# Nanobody variants against competence protein ComFB

Target, competence protein ComFB from Bacillales: MTEPILVNVTEEIVHGLVRFLLFGPEYQTFCHCEKCEMEIAAYTLNRLPSNYVSTAEAREEVYNKLNNPIYISLLNKEIIRAIYAVGKSQNHS

Starting nanobody: QVQLVESGGALVQPGGSLRLSCAASGRTAGITAMTWYRQAPGKEREWVAYISWSTGSTLYEDSVKGRFTISRDDARNTVYLQMNSLKPEDTAVYYCAADWSDRGVFDRYWGQGTQVTVSS

Predicted complex (target, then binder):
């Protein structure tokens, strides 16, 4: 009874890397709340092409294709840009 | 790095059920997805079920659809595989894999595997 589900491989990767970077040593002074994490992910995803798939075989193929130095460099740059953009604009009280 | 520990494999009769667990520890913040694979004697390792860590979306290999269910417990960094209506062809070593990304690398981590045997 499960509904058909599309998997966005870009979203999968971005969520993982955002968490990895935020909880890393360089960004320990930034807010780590769920709202900020989601805002960083959204900022990043809106600046990257999506990669929707509907099978595990296609997900594997896309994931392996994106696992290259050029894409990974672009991904890191976009996430770091997002971290600073969200951190500069947020007002937590 | 991430360490994965599977558990729950056993000998069961056809038509029986098992629940496999895969607990992740270490630097789990980078996990993007968790996947169950299996390898039967003399065969290549094949994927079985996938779950996205961001959305909880799932994908299943055709022969297990409707019988197996993958799920997660985010608080415990654990993924489960509920296996129902087990058949002799489900006999295999079941491996948990975590796809993981850091600032310059996409890696995959594997558990040691847990044996599932379905026979009369």

Every structure described here, and every gain, loss or lack of change, was computed rather than measured.

## CDR3 and the target's helices

Trial 1 put glycine in place of the binder's Asp102, and predicted affinity rose sharply. The aspartate had rested against the target's Phe20, whereas glycine only grazed that ring and the nearby Leu17 and Ile72. These greasy surroundings offer a carboxylate nothing in exchange for its water, so removing it probably lifted a penalty. The binder's Ser101 also settled against target Leu17. This variant became the parent sequence.

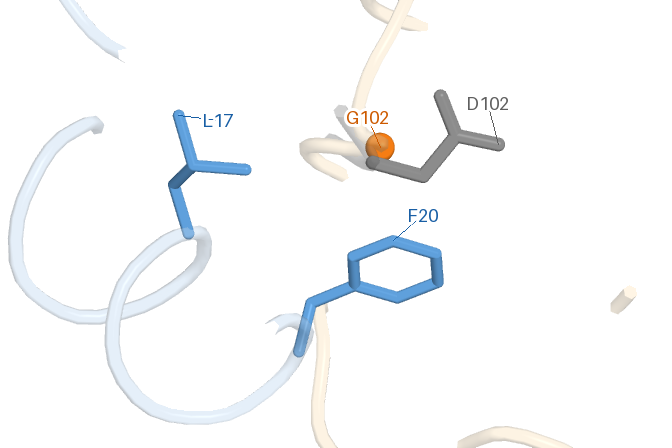
Glycine (orange) in place of Asp102 (gray), with the target's Leu17 and Phe20 in blue. Each close-up shows one of several predicted models, with close polar atoms joined by dashes; the text goes by what most predictions agree on, which may be fewer bonds.

With tyrosine in place of Arg108 in CDR3, the modelled interaction got much weaker in trial 2. Arginine had formed a salt bridge with the target's Glu60, despite lying near the like-charged Arg59. The variant could not be placed reliably, so the explanation rests on the old contacts: a neutral ring cannot supply that charge pair. Arg108 stayed.

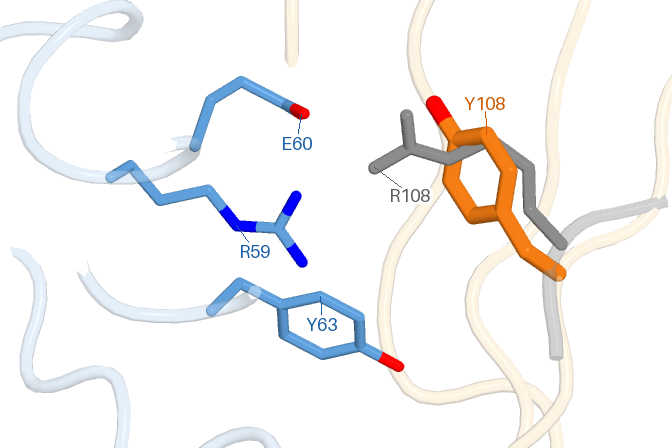
Tyrosine in place of Arg108, laid onto the parent's pose beside target Arg59, Glu60 and Tyr63.

Trial 3 combined valine in place of Thr58 in CDR2 with tryptophan in place of Asp99 in CDR3, and the nanobody was far less likely to bind, by the model. Thr58 had only brushed the target's Ile5, while Asp99 had paired with target Arg59 and leaned on Tyr63. No dependable pose emerged. Trading a salt bridge for a bulky ring seems the likelier cause, although this trial did not separate the edits.

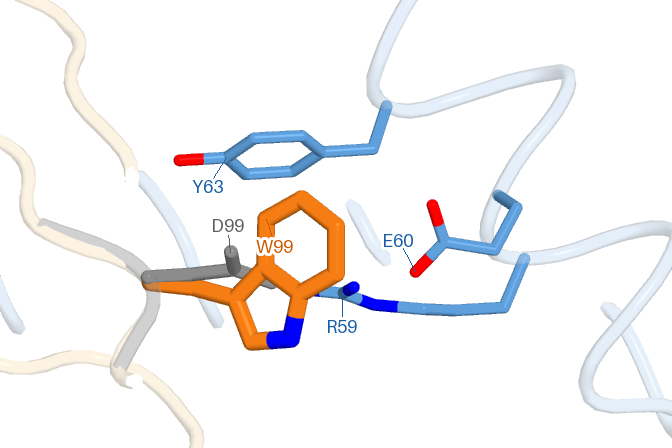
Tryptophan in place of Asp99, overlaid on the parent's pose with target Arg59, Glu60 and Tyr63.

In trial 4, glutamine in place of Thr32 in CDR1 and leucine in place of Phe106 in CDR3 left predicted affinity about level. Phe106 had filled a largely hydrophobic patch formed by the target's Ile13, Tyr63, Leu66, Asn67, Ile72 and Leu75. Leucine kept the backbone hydrogen bond to Asn67 but fell short of Leu66 and Leu75. Glutamine kept threonine's contact with target Glu12 and also reached Ile13, whose backbone gained a hydrogen bond from the binder's Ser101. Gains and losses may have cancelled, and neither edit was kept.

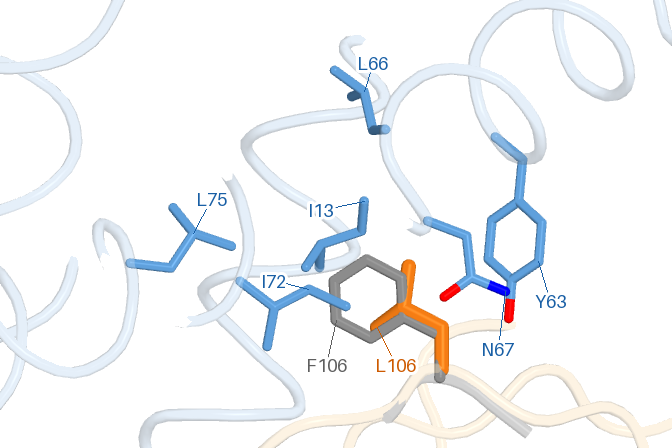
Leucine in place of Phe106, among target Ile13, Tyr63, Leu66, Asn67, Ile72 and Leu75.

Glutamate in place of the binder's Asp99 weakened the modelled interaction in trial 5. Like aspartate, it formed a salt bridge with the target's Arg59, touched Tyr63 and lay near the negative Glu60. The contacts do not explain the decline, though the longer side chain may have fitted less comfortably. The parent sequence kept aspartate.

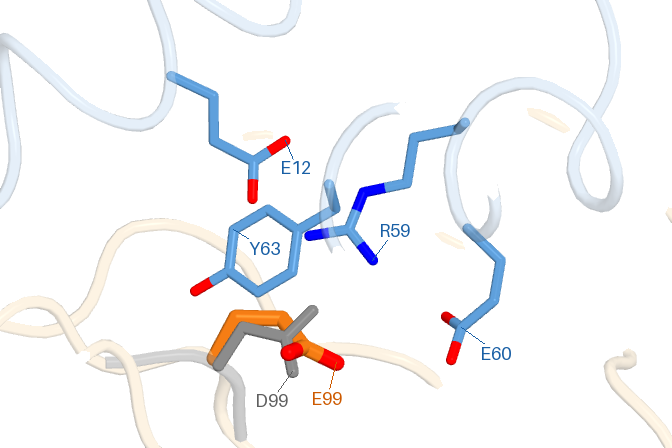
Glutamate in place of Asp99, with target Glu12, Arg59, Glu60 and Tyr63.

## CDR1 and CDR3 around the target's Phe20 and Ile72

Trial 6 introduced methionine in place of Gly30 in CDR1, and predicted affinity fell. Glycine had skimmed the target's Gly16 and Phe20. Methionine lay directly against Phe20, but the binder's Arg27 lost its own contact with that ring, and its Ala29 exchanged packing on target Arg19 for a backbone hydrogen bond. The new contact may have come at its neighbours' expense, and the edit was dropped.

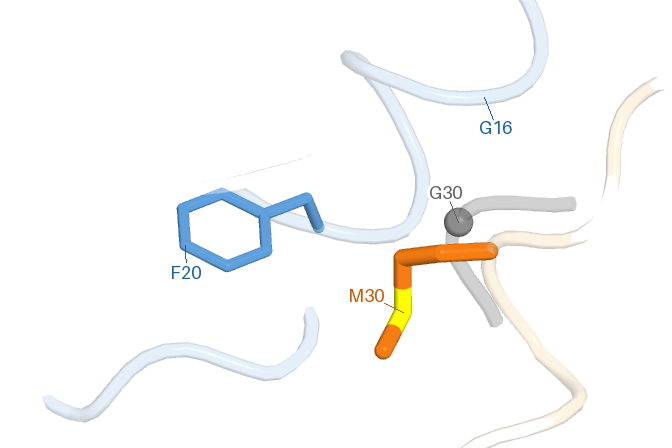
Methionine in place of Gly30, beside target Gly16 and Phe20.

Aspartate in place of Ala29, also in CDR1, made binding less likely by the model in trial 7. Both side chains rested on the target's Arg19 and Phe23, and the acid formed no salt bridge with the arginine. An unpaired charge beside an aromatic ring could account for the loss. Alanine was retained.

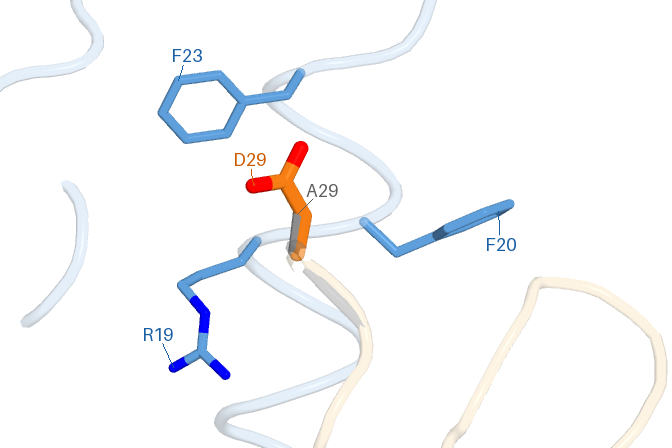
Aspartate in place of Ala29, near target Arg19, Phe20 and Phe23.

Trial 8 put tryptophan in place of Gly102 in CDR3, and predicted affinity dropped steeply. Glycine had sat just within reach of the target's Leu17, Phe20 and Ile72, and the variant had no convincing pose. Since glycine outperformed both an acid and a large aromatic, space or backbone flexibility probably mattered here as well as charge. Gly102 stayed.

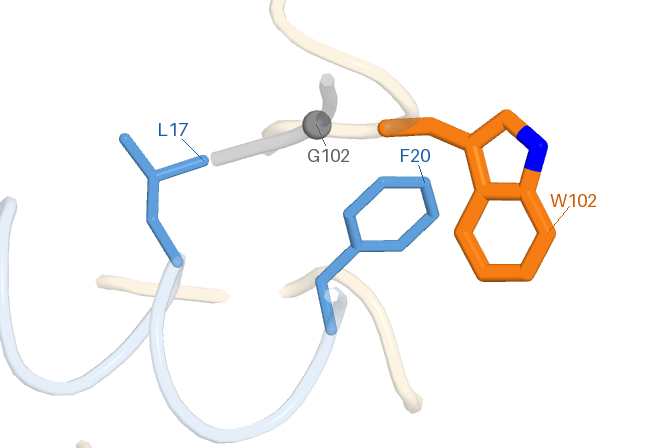
Tryptophan in place of Gly102, with target Leu17 and Phe20.

With tyrosine in place of the binder's Phe106, trial 9 gave a weaker modelled interaction. The ring held most of its contacts and the backbone bond to the target's Asn67 survived, but contact with Leu66 was lost. The binder's Arg103 also lost its backbone hydrogen bond to target Asn76. The added hydroxyl probably suited this mostly nonpolar patch poorly, and it was not carried forward.

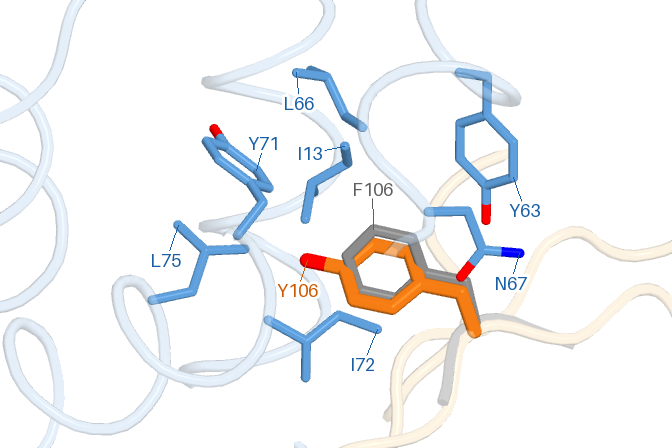
Tyrosine in place of Phe106, among target Ile13, Tyr63, Leu66, Asn67, Tyr71, Ile72 and Leu75.

Tyrosine in place of Gly30 in CDR1 made little difference to predicted affinity in trial 10. The ring lay against the target's Arg19 and Phe20, and the nanobody shifted. The binder's Arg27 and Thr32 came away from target Phe20 and Glu12, respectively, while its Leu59 reached target Ser54 and Arg59. As with methionine, a larger residue seemed to trade one contact for another without net benefit. The parent sequence was unchanged.

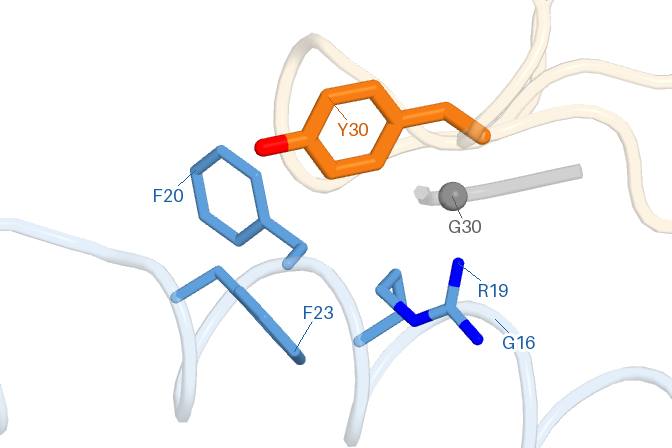
Tyrosine in place of Gly30, with target Gly16, Arg19, Phe20 and Phe23.

Trial 11 paired serine in place of Ala29 in CDR1 with aspartate in place of Arg103 in CDR3, and the modelled interaction became far weaker. Ala29 had touched the target's Arg19 and Phe23, while Arg103 had made a salt bridge to target Glu26 and a backbone hydrogen bond to Asn76. The variant's placement was uncertain. Setting an acid opposite Glu26 is a plausible cause, but serine may have contributed, and both edits were discarded.

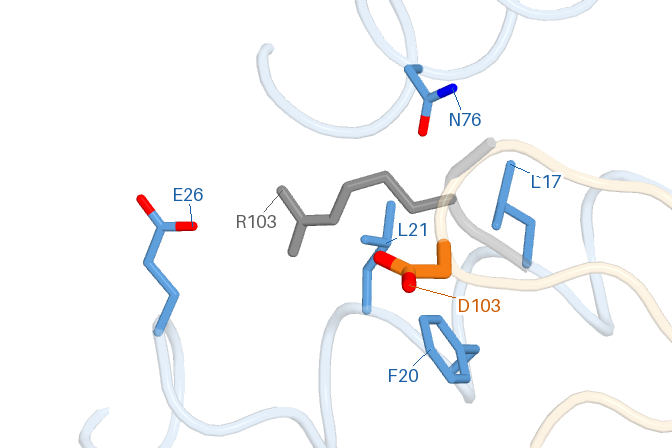
Aspartate in place of Arg103, with target Leu17, Phe20, Leu21, Glu26 and Asn76.

In trial 12, tryptophan in place of the binder's Ala29 lowered predicted affinity. It met the same target residues as alanine, Arg19 and Phe23, and added a backbone hydrogen bond to Arg19, but the binder's Arg27 parted from target Phe20. The extra bulk may have unsettled the loop without reaching new partners. Alanine again stayed.

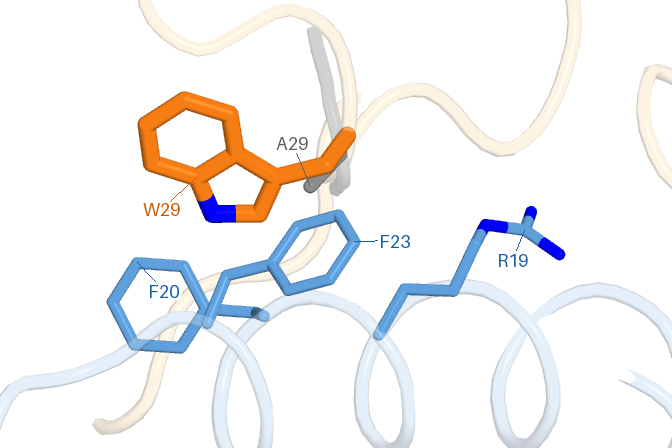
Tryptophan in place of Ala29, beside target Arg19, Phe20 and Phe23.

## CDR2 and the ends of CDR3

Trial 13, with glutamate in place of Asp107 in CDR3, left the nanobody about as likely to bind, by the model. Either acid made only glancing contact with the target's Tyr63, so the extra length presumably had little to affect. The edit was not kept.

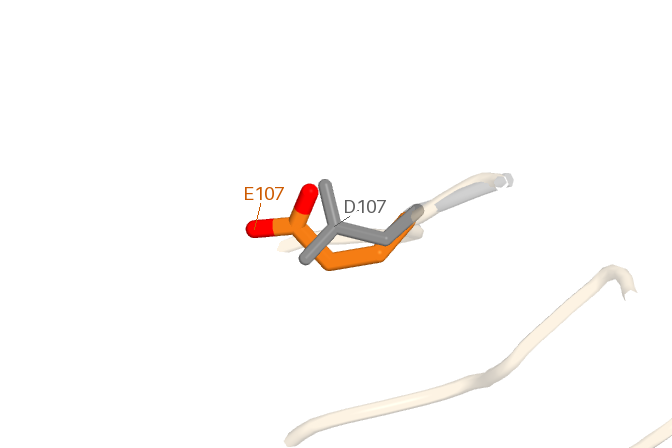
Glutamate in place of Asp107, with no target residue close enough to be drawn.

Lysine in place of Ser52 in CDR2 caused a large fall in predicted affinity in trial 14. Serine had only just reached the target's Glu12. Although lysine might in principle pair with that acid, no trustworthy pose was found, which suggests too little room for a long side chain. Serine remained.

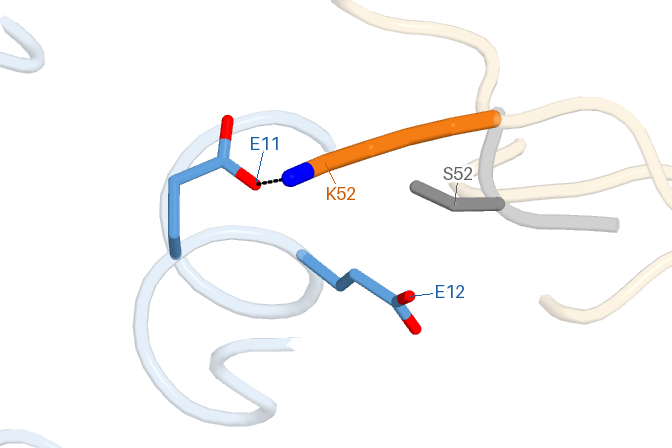
Lysine in place of Ser52, near target Glu11 and Glu12.

Trial 15 put isoleucine in place of Leu59 in CDR2, and the modelled interaction held roughly steady. Leucine had nestled against the target's Val7, Thr55 and Ala56, which isoleucine touched only lightly. Close packing there apparently contributed little, and the parent sequence stood.

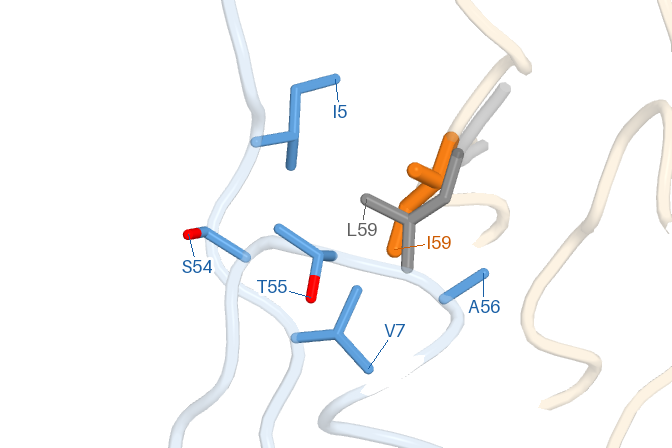
Isoleucine in place of Leu59, with target Ile5, Val7, Ser54, Thr55 and Ala56.

With tyrosine in place of Asp99 in CDR3, the trial 16 variant was much less likely to bind, by the model. It could not be positioned with confidence, and tyrosine cannot reproduce aspartate's salt bridge to the target's Arg59. Together with the glutamate and tryptophan variants, this pointed to a need for both negative charge and short reach. Asp99 was retained.

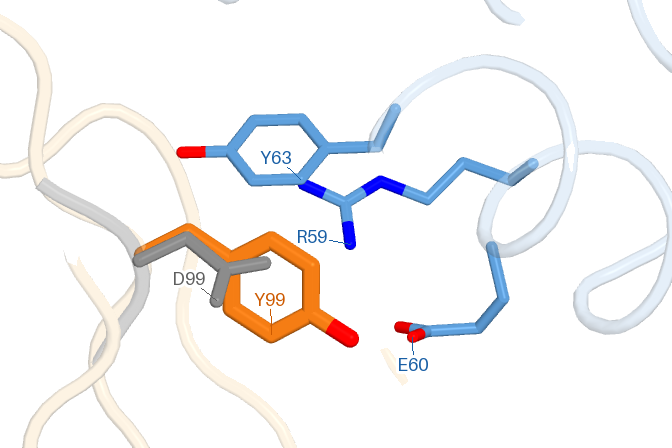
Tyrosine in place of Asp99, laid onto the parent's pose with target Arg59, Glu60 and Tyr63.

## The middle of CDR3 and the edge of CDR2

Trial 17 brought tyrosine in place of Ser101 and leucine in place of Phe106, both in CDR3, and predicted affinity fell. Serine had rested on the target's Leu17, and tyrosine extended to Ile13, Ile72 and Leu75, all former partners of the binder's Phe106. Leucine held on to only target Tyr63 and Asn67, and the binder's Arg103 lost its backbone bond to target Asn76. The new ring may have been a poor substitute for the old one in that patch, though neither edit can be blamed alone. Both were dropped.

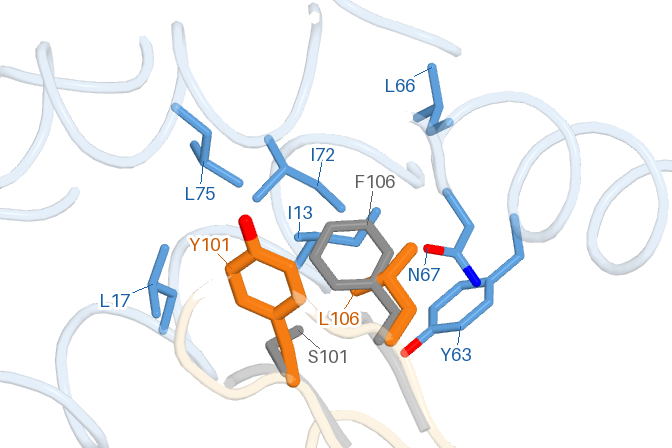
Tyrosine in place of Ser101 and leucine in place of Phe106, among target Ile13, Leu17, Tyr63, Leu66, Asn67, Ile72 and Leu75.

In trial 18, alanine in place of Leu59 in CDR2 and glycine in place of Val105 in CDR3 strengthened the modelled interaction. Alanine gave up leucine's contacts with the target's Val7, Thr55 and Ala56 and lightly touched Glu3 and Ile5. Glycine, like valine, only skirted target Asn67 and Ile72. Elsewhere, the binder's Trp47 met target Thr2, its Tyr60 formed a backbone-to-backbone hydrogen bond with target Glu3, and its Ser52 hydrogen-bonded to target Glu12, although its Tyr50 lost packing against target Val7 and Glu12. Smaller residues may have let the target's N-terminal stretch approach or eased the CDR3 turn. The edits were not separated, and both entered the parent sequence.

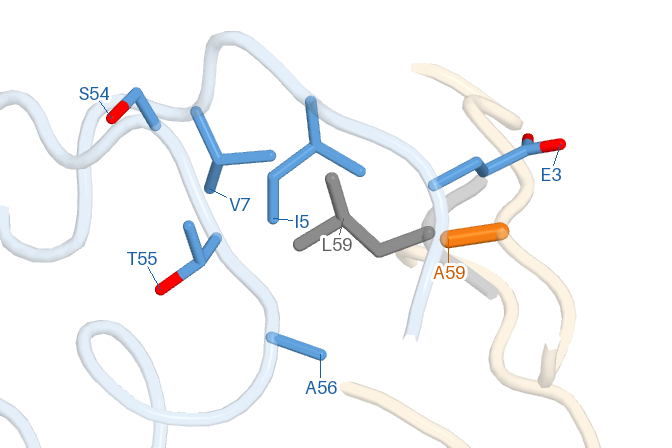
Alanine in place of Leu59, with target Glu3, Ile5, Val7, Ser54, Thr55 and Ala56.

Valine in place of Ser101 in CDR3 raised predicted affinity in trial 19. It kept serine's contact with the target's Leu17 and added Gly16. The binder's Thr32 gained a hydrogen bond to target Tyr63, while its Phe106 drew away from target Ile72. A compact nonpolar side chain probably suited the helix surface left open by Gly16, without spreading into Phe106's patch as tyrosine had. The edit was kept.

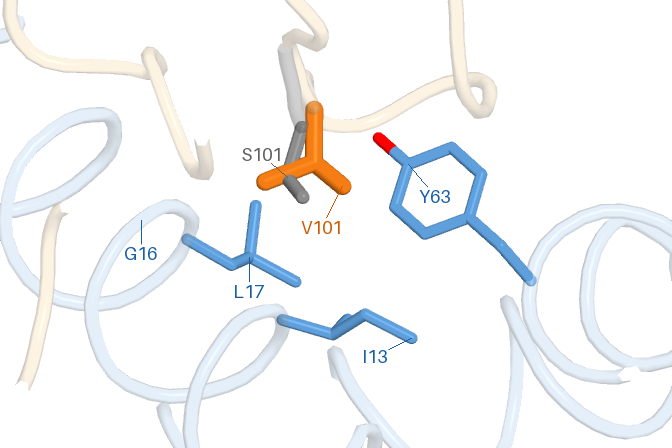
Valine in place of Ser101, with target Ile13, Gly16, Leu17 and Tyr63.

## The whole interface

The best design came from trial 19 and was far more likely to bind than the starting nanobody, by the model. It carried alanine in place of Leu59, valine in place of Ser101, and glycine in place of both Asp102 and Val105, and its interface was predicted with confidence.

Final nanobody: QVQLVESGGALVQPGGSLRLSCAASGRTAGITAMTWYRQAPGKEREWVAYISWSTGSTAYEDSVKGRFTISRDDARNTVYLQMNSLKPEDTAVYYCAADWVGRGGFDRYWGQGTQVTVSS

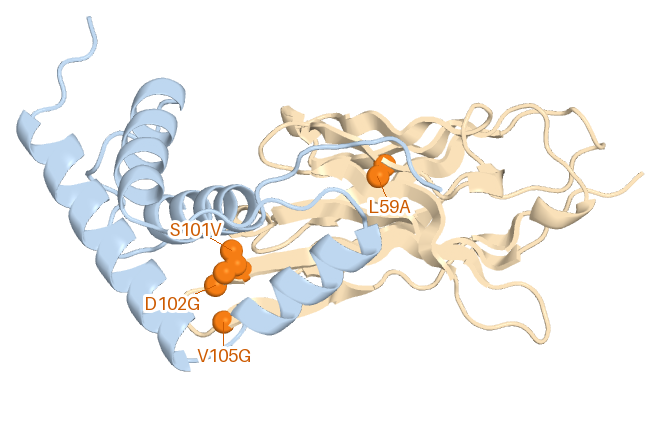
The final complex, with the target in pale blue, the binder in pale orange and the side chains that differ from the start as orange spheres.

The predictions favored a binder whose CDR3 combined hydrophobic packing with matched charges. Phenylalanine at binder position 106 suited the patch around the target's Ile13, Tyr63, Leu66 and Leu75, while the binder's Trp100 lay against target Phe20. The preferred charges were a short acid at 99 facing target Arg59, arginine at 108 facing target Glu60 and, less certainly, arginine at 103 facing target Glu26.

Around these anchors, the predictions favored small binder residues: glycine at 102 above all, valine at 101, serine at 52, alanine at 29 and, as a pair, alanine at 59 with glycine at 105. They weighed against removing the salt bridges, placing acids at 29 or 102 beside the target's aromatic rings, adding a hydroxyl to Phe106, and putting bulky side chains at 29, 52, 99 or 102. Enlarging position 30 brought new contacts but no rise in predicted affinity.